A glutamate on a strand of large ribosomal subunit protein uL24A marks the site this nanobody faces, alongside a second glutamate, a leucine and a glycine.

Target sequence: MAKQSLDVSSDRRKARKAYFTAPSSQRRVLLSAPLSKELRAQYGIKALPIRRDDEVLVVRGSKKGQEGKISSVYRLKFAVQVDKVTKEKVNGASVPINLHPSKLVITKLHLDKDRKALIQRKGGKLE

Starting nanobody: QVQLQESGGGLVQPGSSLRLSCAASGFDLYEYRNHWVRQAPGKGPEWVSSIFRYVGYTNYATSVKGRFSISRDNPSKTLYLQMNSLRPEDSAVYYCAAASGGYYRYREEEVAYRGQGTQVTVSS

This is the structural model for those sequences.
């Protein structure tokens, strides 16, 4: 199925071009989660794109109240996996669950040079 | 030396209030989920309350909700339990614990540090 920007008028000739953009397009979908009240006070911003190694708290859903470190970010699926937040399969094995960032709150930031710069660009403060 | 030290227990009448303190040395309580757990004679540990690491989000056992309040002062590395409207069934040794697990309730296997406890006795 040809997917182009909805801002472009659809016509039948454009359907063929959709396949040319998929393999060469490195689309980056930034998944953001809100910061905790404490982090919002400290950094002066409300949300950030979620990253591997951020600490999070699950605030909604069946896993509410569990916490851990982001182990995987699946941008195309709009999902993240959190260390120690798992479900058990019928055979007793523990497997990670996919969580949408809207169910999470970032409680500790993994900071590097790029993350600090992003905070400053958003009008935040570093301490 | 890493340790937790509870204080503030005592003998009180029903309906009274007490404030327990738990001082940490050698580590930062802020980096652990902190619990208050109590143990009456002849019984196993009973989870009372928790405060999450890094955030001030709290949870309480049903038996104490509305009467007890957990708090943490990060600069002083001290955990508190304000206990109001005390009842005889609240009598126990109260322990603080610092846990590294991901579950909000007390799990003994997740405890990194535990204090020696402070006795609370509520009797008329």
């Amino acid at each position: 199925m040809a997917k182009q920007s909805l801002d472009v008028s659809s016509d039948r000739r454009k359907a063929r071009k959709a396949y040319f953009t998929a393999p060469s397009s490195q689309r980056r979908v930034l998944l953001s989660a809100p910061l905790s009240k404490e982090l919002r006070a400290q950094y002066g911003i409300k949300a950030l794109p979620i990253r591997r190694d951020d600490e999070v708290l699950v605030v909604r859903g069946s896993k509410k109240g569990q916490e851990g470190k982001i182990s995987s970010v699946y941008r195309l699926k709009f999902a993240v996996q959190v260390d120690k937040v798992t479900k058990e399969k019928v055979n007793g094995a523990s497997v990670p669950i996919n969580l949408h960032p809207s169910k999470l709150v970032i409680t500790k930031l993994h900071l590097d040079k790029d993350r600090k710069a992003l905070i400053q660009r958003k009008g935040g403060k570093l301490e | 030396q890493v340790q937790l030290q509870e204080s503030g227990g005592g003998l009180v009448q029903p309906g009274s209030s007490l404030r327990l303190s738990c001082a940490a040395s050698g580590f930062d309580l802020y980096e652990y989920r902190n619990h208050w757990v109590r143990q009456a004679p002849g019984k196993g540990p009973e989870w009372v309350s928790s405060i999450f690491r890094y955030v001030g989000y709290t949870n309480y056992a049903t038996s104490v909700k509305g009467r007890f309040s957990i708090s943490r002062d990060n600069p002083s590395k001290t955990l508190y339990l304000q206990m109001n409207s005390l009842r005889p069934e609240d009598s126990a040794v109260y322990y603080c614990a610092a846990a590294s697990g991901g579950y909000y309730r007390y799990r003994e296997e997740e405890v990194a540090y535990r204090g020696q406890g402070t006795q609370v006795t509520v009797s008329s």

That glutamate is the target's Glu67, and its companions are Glu55, Leu57 and Gly65. Numbering runs sequentially along each chain, not by an antibody scheme. Every structure and effect on binding described here comes from computation rather than experiment. Each trial mutates the baseline, the best design so far.

Problem 1. What does Y104S, in the binder's CDR3, do?

Solution. Expected binding is about unchanged. Serine rests against the target's Gly65 as tyrosine does, suggesting that this contact needs no aromatic ring. The baseline keeps Tyr104.

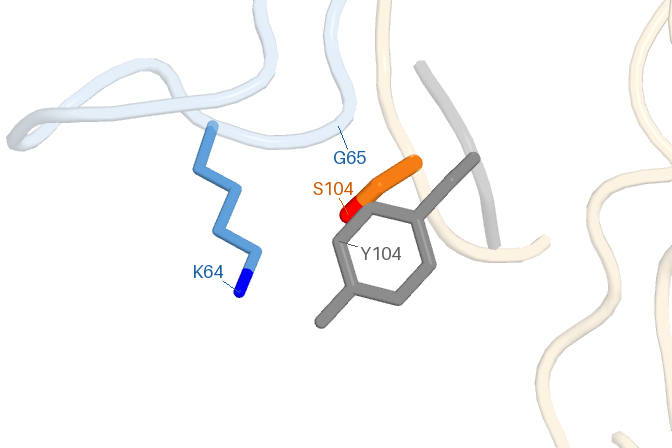
Y104S, with the old side chain gray, the new one orange, and target Lys64 and Gly65 blue. Throughout, dashed lines are the polar contacts of just the one model drawn; a bond that most other predictions lack is treated as absent in the text.

Problem 2. How does R33M, in CDR1, fare?

Solution. The variant is expected to be a much weaker binder. The binder's Arg33 hydrogen-bonds to the backbone of target Gly65 and forms a salt bridge with target Glu67. Methionine is long but offers neither charge nor a hydrogen-bond donor, which probably explains why no reliable binding arrangement emerges.

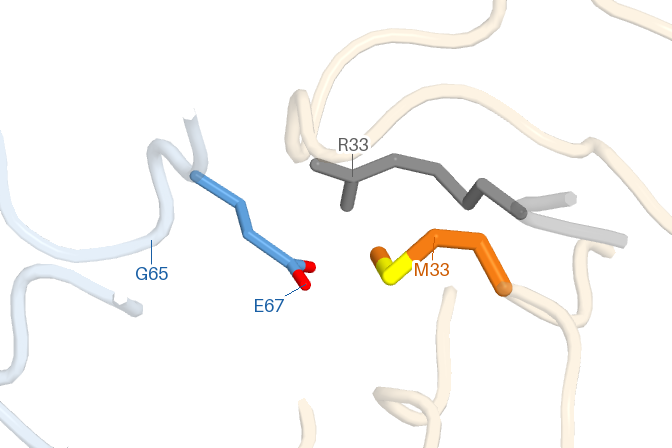
R33M beside target Gly65 and Glu67.

Problem 3. What follows from pairing R33H with S100W in CDR3?

Solution. A weaker binder is expected. Histidine is shorter than arginine and mostly neutral, a poor substitute opposite target Glu67, while bulky tryptophan replaces a serine that only grazes target Lys84. The variant's placement is uncertain, and the two effects cannot be separated.

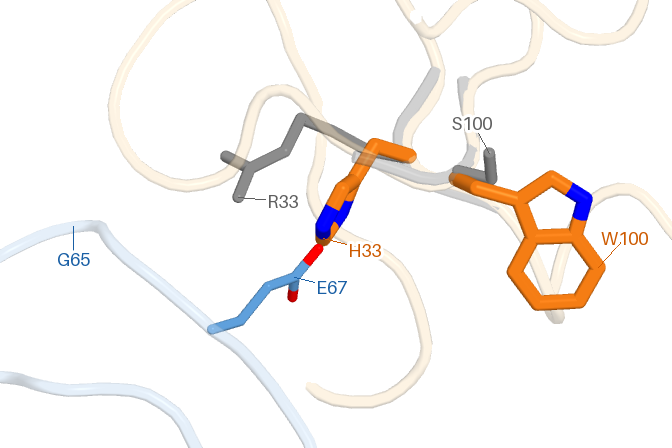
R33H and S100W overlaid on the baseline pose, with target Gly65 and Glu67.

Problem 4. What is the effect of R53H, in CDR2?

Solution. This is expected to be a far weaker binder. The binder's Arg53 forms salt bridges with target Glu55 and Glu67. Histidine gives no dependable model of the complex, plausibly because these acids lose a positive partner.

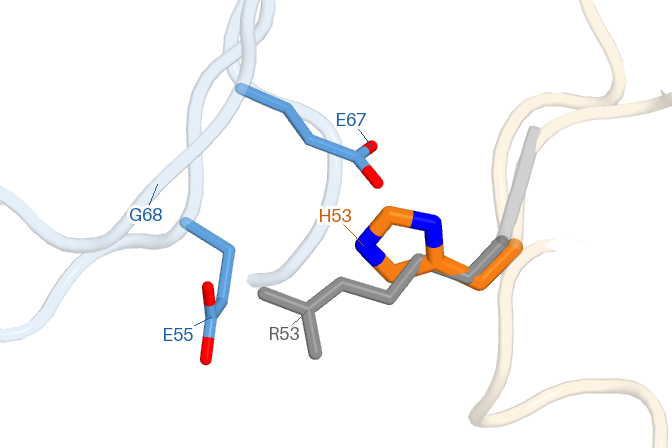
R53H overlaid on the baseline pose, with target Glu55, Glu67 and Gly68.

Problem 5. How does R53N compare with the baseline?

Solution. Again, a much weaker binder is expected. Asparagine can hydrogen-bond, but it probably lacks the reach and charge to replace arginine between the target's glutamates. Where this variant sits is unresolved.

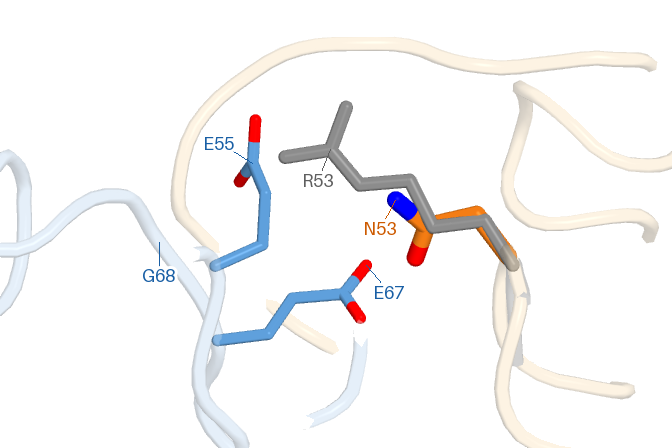
R53N superimposed on the baseline pose, near target Glu55, Glu67 and Gly68.

Problem 6. What happens when CDR3 takes both G101A and Y104T?

Solution. Predicted binding holds level. Alanine packs against target Glu67, which glycine only brushes, and threonine retains tyrosine's contact with target Gly65. The added packing brings no evident net benefit, and neither mutation is kept.

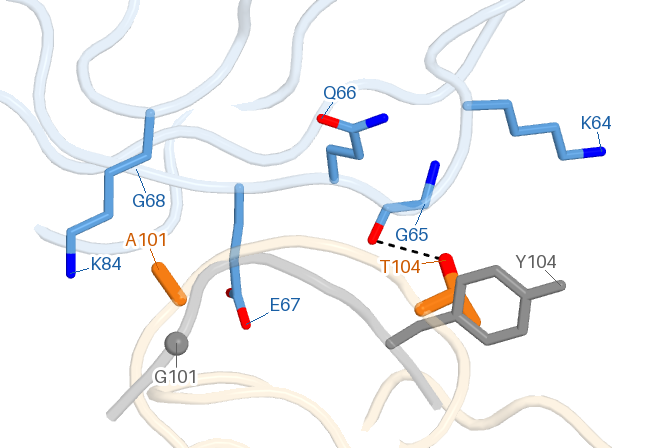
G101A and Y104T with target Lys64, Gly65, Gln66, Glu67, Gly68 and Lys84.

Problem 7. What does R33S do in CDR1?

Solution. It is expected to make a far weaker binder. Serine cannot reproduce the salt bridge to target Glu67 and is probably too short to reach the backbone of target Gly65. The variant cannot be placed with confidence.

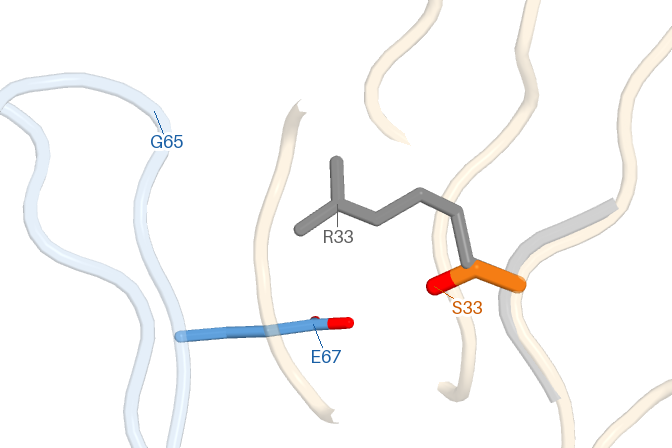
R33S overlaid on the baseline pose, with target Gly65 and Glu67.

Problem 8. How do Y104P and R105E fare together in CDR3?

Solution. The variant is expected to be a stronger binder, and both mutations enter the baseline. Proline keeps the contact with target Gly65, adds one with target Gln66, and may stiffen the loop. Neither arginine nor glutamate at binder position 105 touches the target consistently, though reversing the charge could act at a distance. Either mutation, or both, may be responsible.

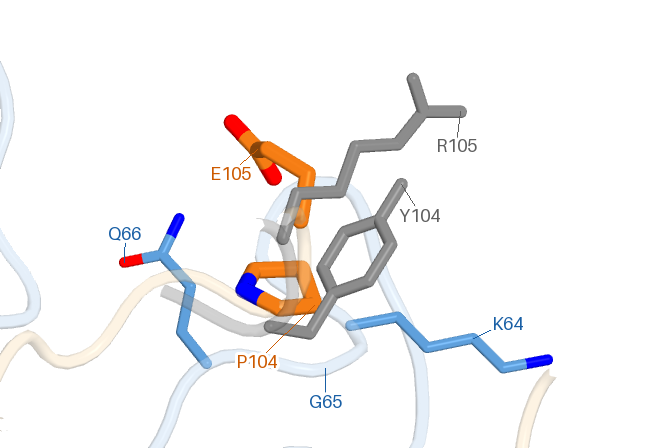
Y104P and R105E with target Lys64, Gly65 and Gln66.

Problem 9. What comes of combining F52V in CDR2 with G102R in CDR3?

Solution. The pair is expected to give a weaker binder. Valine retains phenylalanine's contact with target Leu57 but loses target Gly65. Arginine preserves glycine's backbone hydrogen bond to target Glu67, packs against target Glu67 and Gly68, and adds a salt bridge to target Glu55. The binder's Val55 also gains contact with target Ser36. These mostly added contacts do not explain the decline; perhaps the loop needs glycine's flexibility.

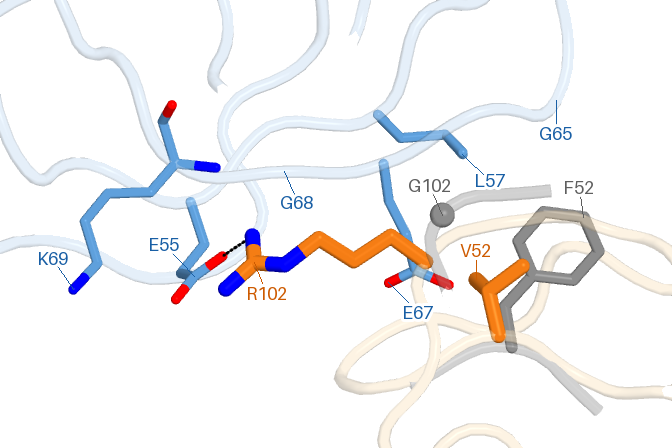
F52V and G102R with target Glu55, Leu57, Gly65, Glu67, Gly68 and Lys69.

Problem 10. With Pro104 and Glu105 in the binder, what does R33S do?

Solution. A much weaker binder is expected here too. Arginine's links to target Gly65 and Glu67 are removed, and no trustworthy arrangement results. The altered CDR3 apparently cannot compensate.

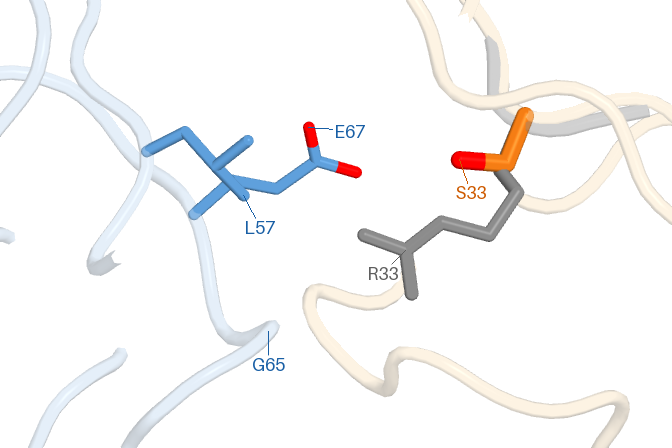
R33S superimposed on the baseline pose, near target Leu57, Gly65 and Glu67.

Problem 11. How does S100Y, in CDR3, affect the design?

Solution. It is expected to be a weaker binder. In this baseline, the backbone of binder Ser100 hydrogen-bonds to target Lys84, whereas tyrosine makes no lasting target contact. The large ring may shift the loop, which would also fit the trial containing S100W.

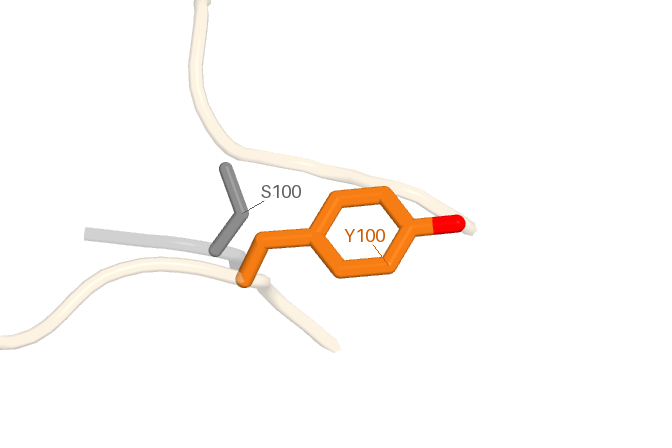
S100Y, with no target residue near enough to be drawn.

Problem 12. What does F52A do in CDR2?

Solution. A far stronger binder is expected, and Ala52 joins the baseline. Phenylalanine lies against target Leu57 and Gly65, while alanine only skims target Leu57 and Glu67. Nearby, binder Arg53 trades its salt bridge with target Glu67 for a backbone hydrogen bond, binder Tyr54 gains a hydrogen bond to target Glu55, and binder Tyr57 reaches target Lys64. Removing the ring seems to let CDR2 settle more favorably. The earlier valine may have been too bulky, or its effect masked by G102R.

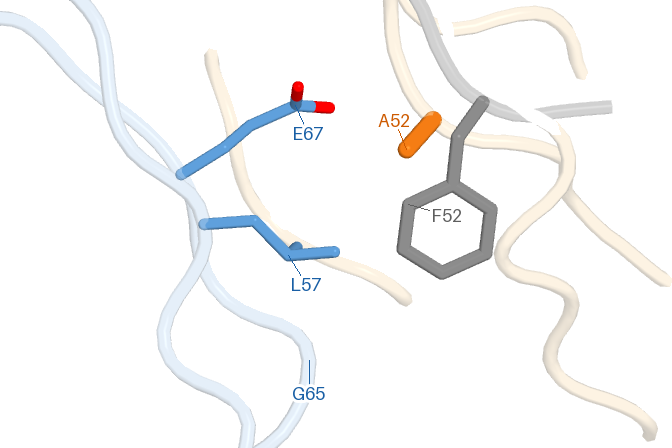
F52A beside target Leu57, Gly65 and Glu67.

Problem 13. How does R53K fare in CDR2?

Solution. The variant is expected to be an equally strong binder, or nearly so. Lysine reproduces arginine's salt bridge to target Glu55, along with its backbone hydrogen bond and packing with target Glu67. A long, positive side chain appears sufficient. The baseline retains arginine.

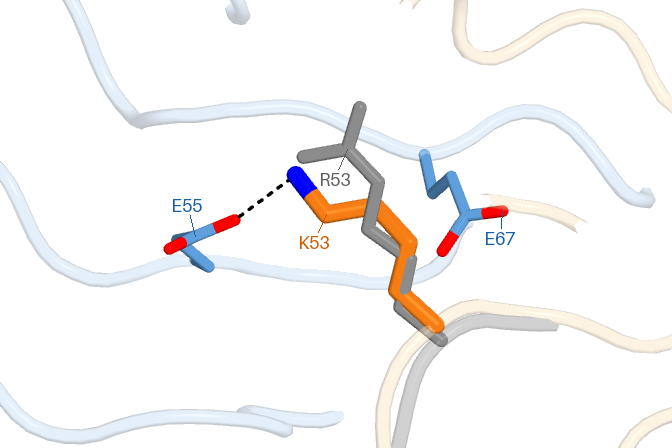
R53K beside target Glu55 and Glu67.

Problem 14. What follows from G56S, also in CDR2?

Solution. Little change in binding is predicted. Glycine and serine both make only glancing contact with Glu38 on a target helix, so the hydroxyl seems to add little. Glycine stays.

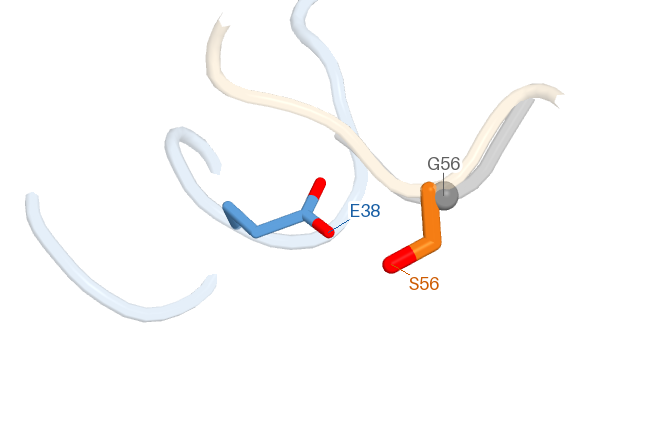
G56S near target Glu38.

Problem 15. What do R33N in CDR1 and P104L in CDR3 do together?

Solution. They are expected to produce a much weaker binder. The arginine that engages target Gly65 and Glu67 is gone, as is the proline lying against target Gly65 and Gln66, and the new contacts cannot be modelled reliably. Other trials suggest that losing binder Arg33 would suffice, leaving leucine's share unknown.

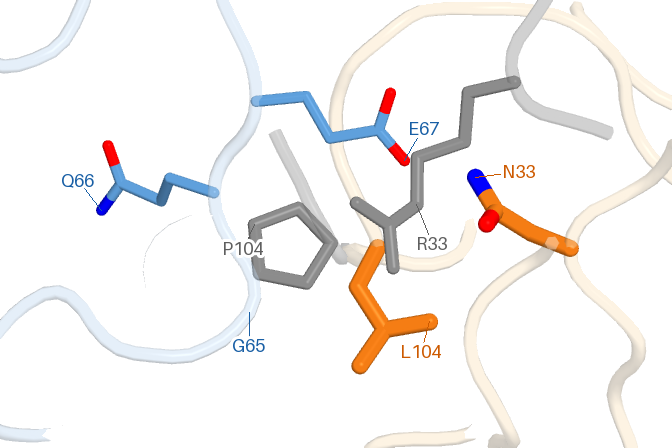
R33N and P104L overlaid on the baseline pose, with target Gly65, Gln66 and Glu67.

Problem 16. What results from R53S with Y54K in CDR2?

Solution. The expectation is a weaker binder. Serine hydrogen-bonds to target Glu67 but gives up arginine's salt bridge to target Glu55. Lysine takes over that bridge and still touches target Lys108, yet loses tyrosine's packing against target Glu55 and Thr107. Moving the charge along the loop may only partly repay these losses, though neither mutation is tested alone.

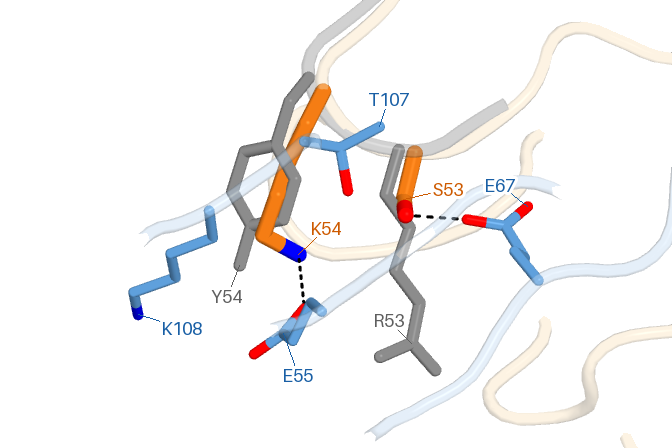
R53S and Y54K with target Glu55, Glu67, Thr107 and Lys108.

The best design in the series carries F52A, Y104P and R105E. It is expected to be a far stronger binder than the start, and its interface is predicted with moderate confidence.

Final nanobody: QVQLQESGGGLVQPGSSLRLSCAASGFDLYEYRNHWVRQAPGKGPEWVSSIARYVGYTNYATSVKGRFSISRDNPSKTLYLQMNSLRPEDSAVYYCAAASGGYPEYREEEVAYRGQGTQVTVSS

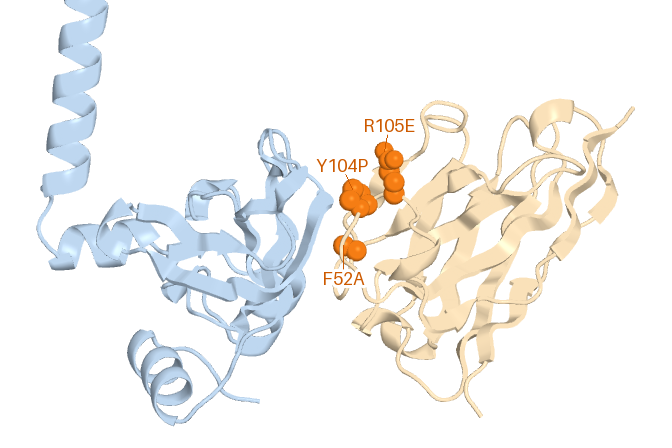
The final complex, with the target pale blue, the binder pale orange, and side chains that differ from the start as orange spheres.

The predictions favor long, positive side chains facing the target's glutamates: arginine at binder position 33, for target Glu67 and the Gly65 backbone, and arginine or lysine at 53, for target Glu55. Around them, the favored design places Tyr54 against target Glu55, Thr107 and Lys108, Val55 against target Glu38 and Thr107, and Tyr57 against target Leu57, Lys64 and Gly65. In its CDR3, Gly102 pairs backbone to backbone with target Glu67, while Tyr103 and Pro104 cover target Gln66.

Small alanine is preferred to phenylalanine at binder position 52, and Pro104 with Glu105 is favored as a pair. The predictions argue against replacing the binder's Arg33, removing the charge at 53, or putting a large aromatic ring at 100.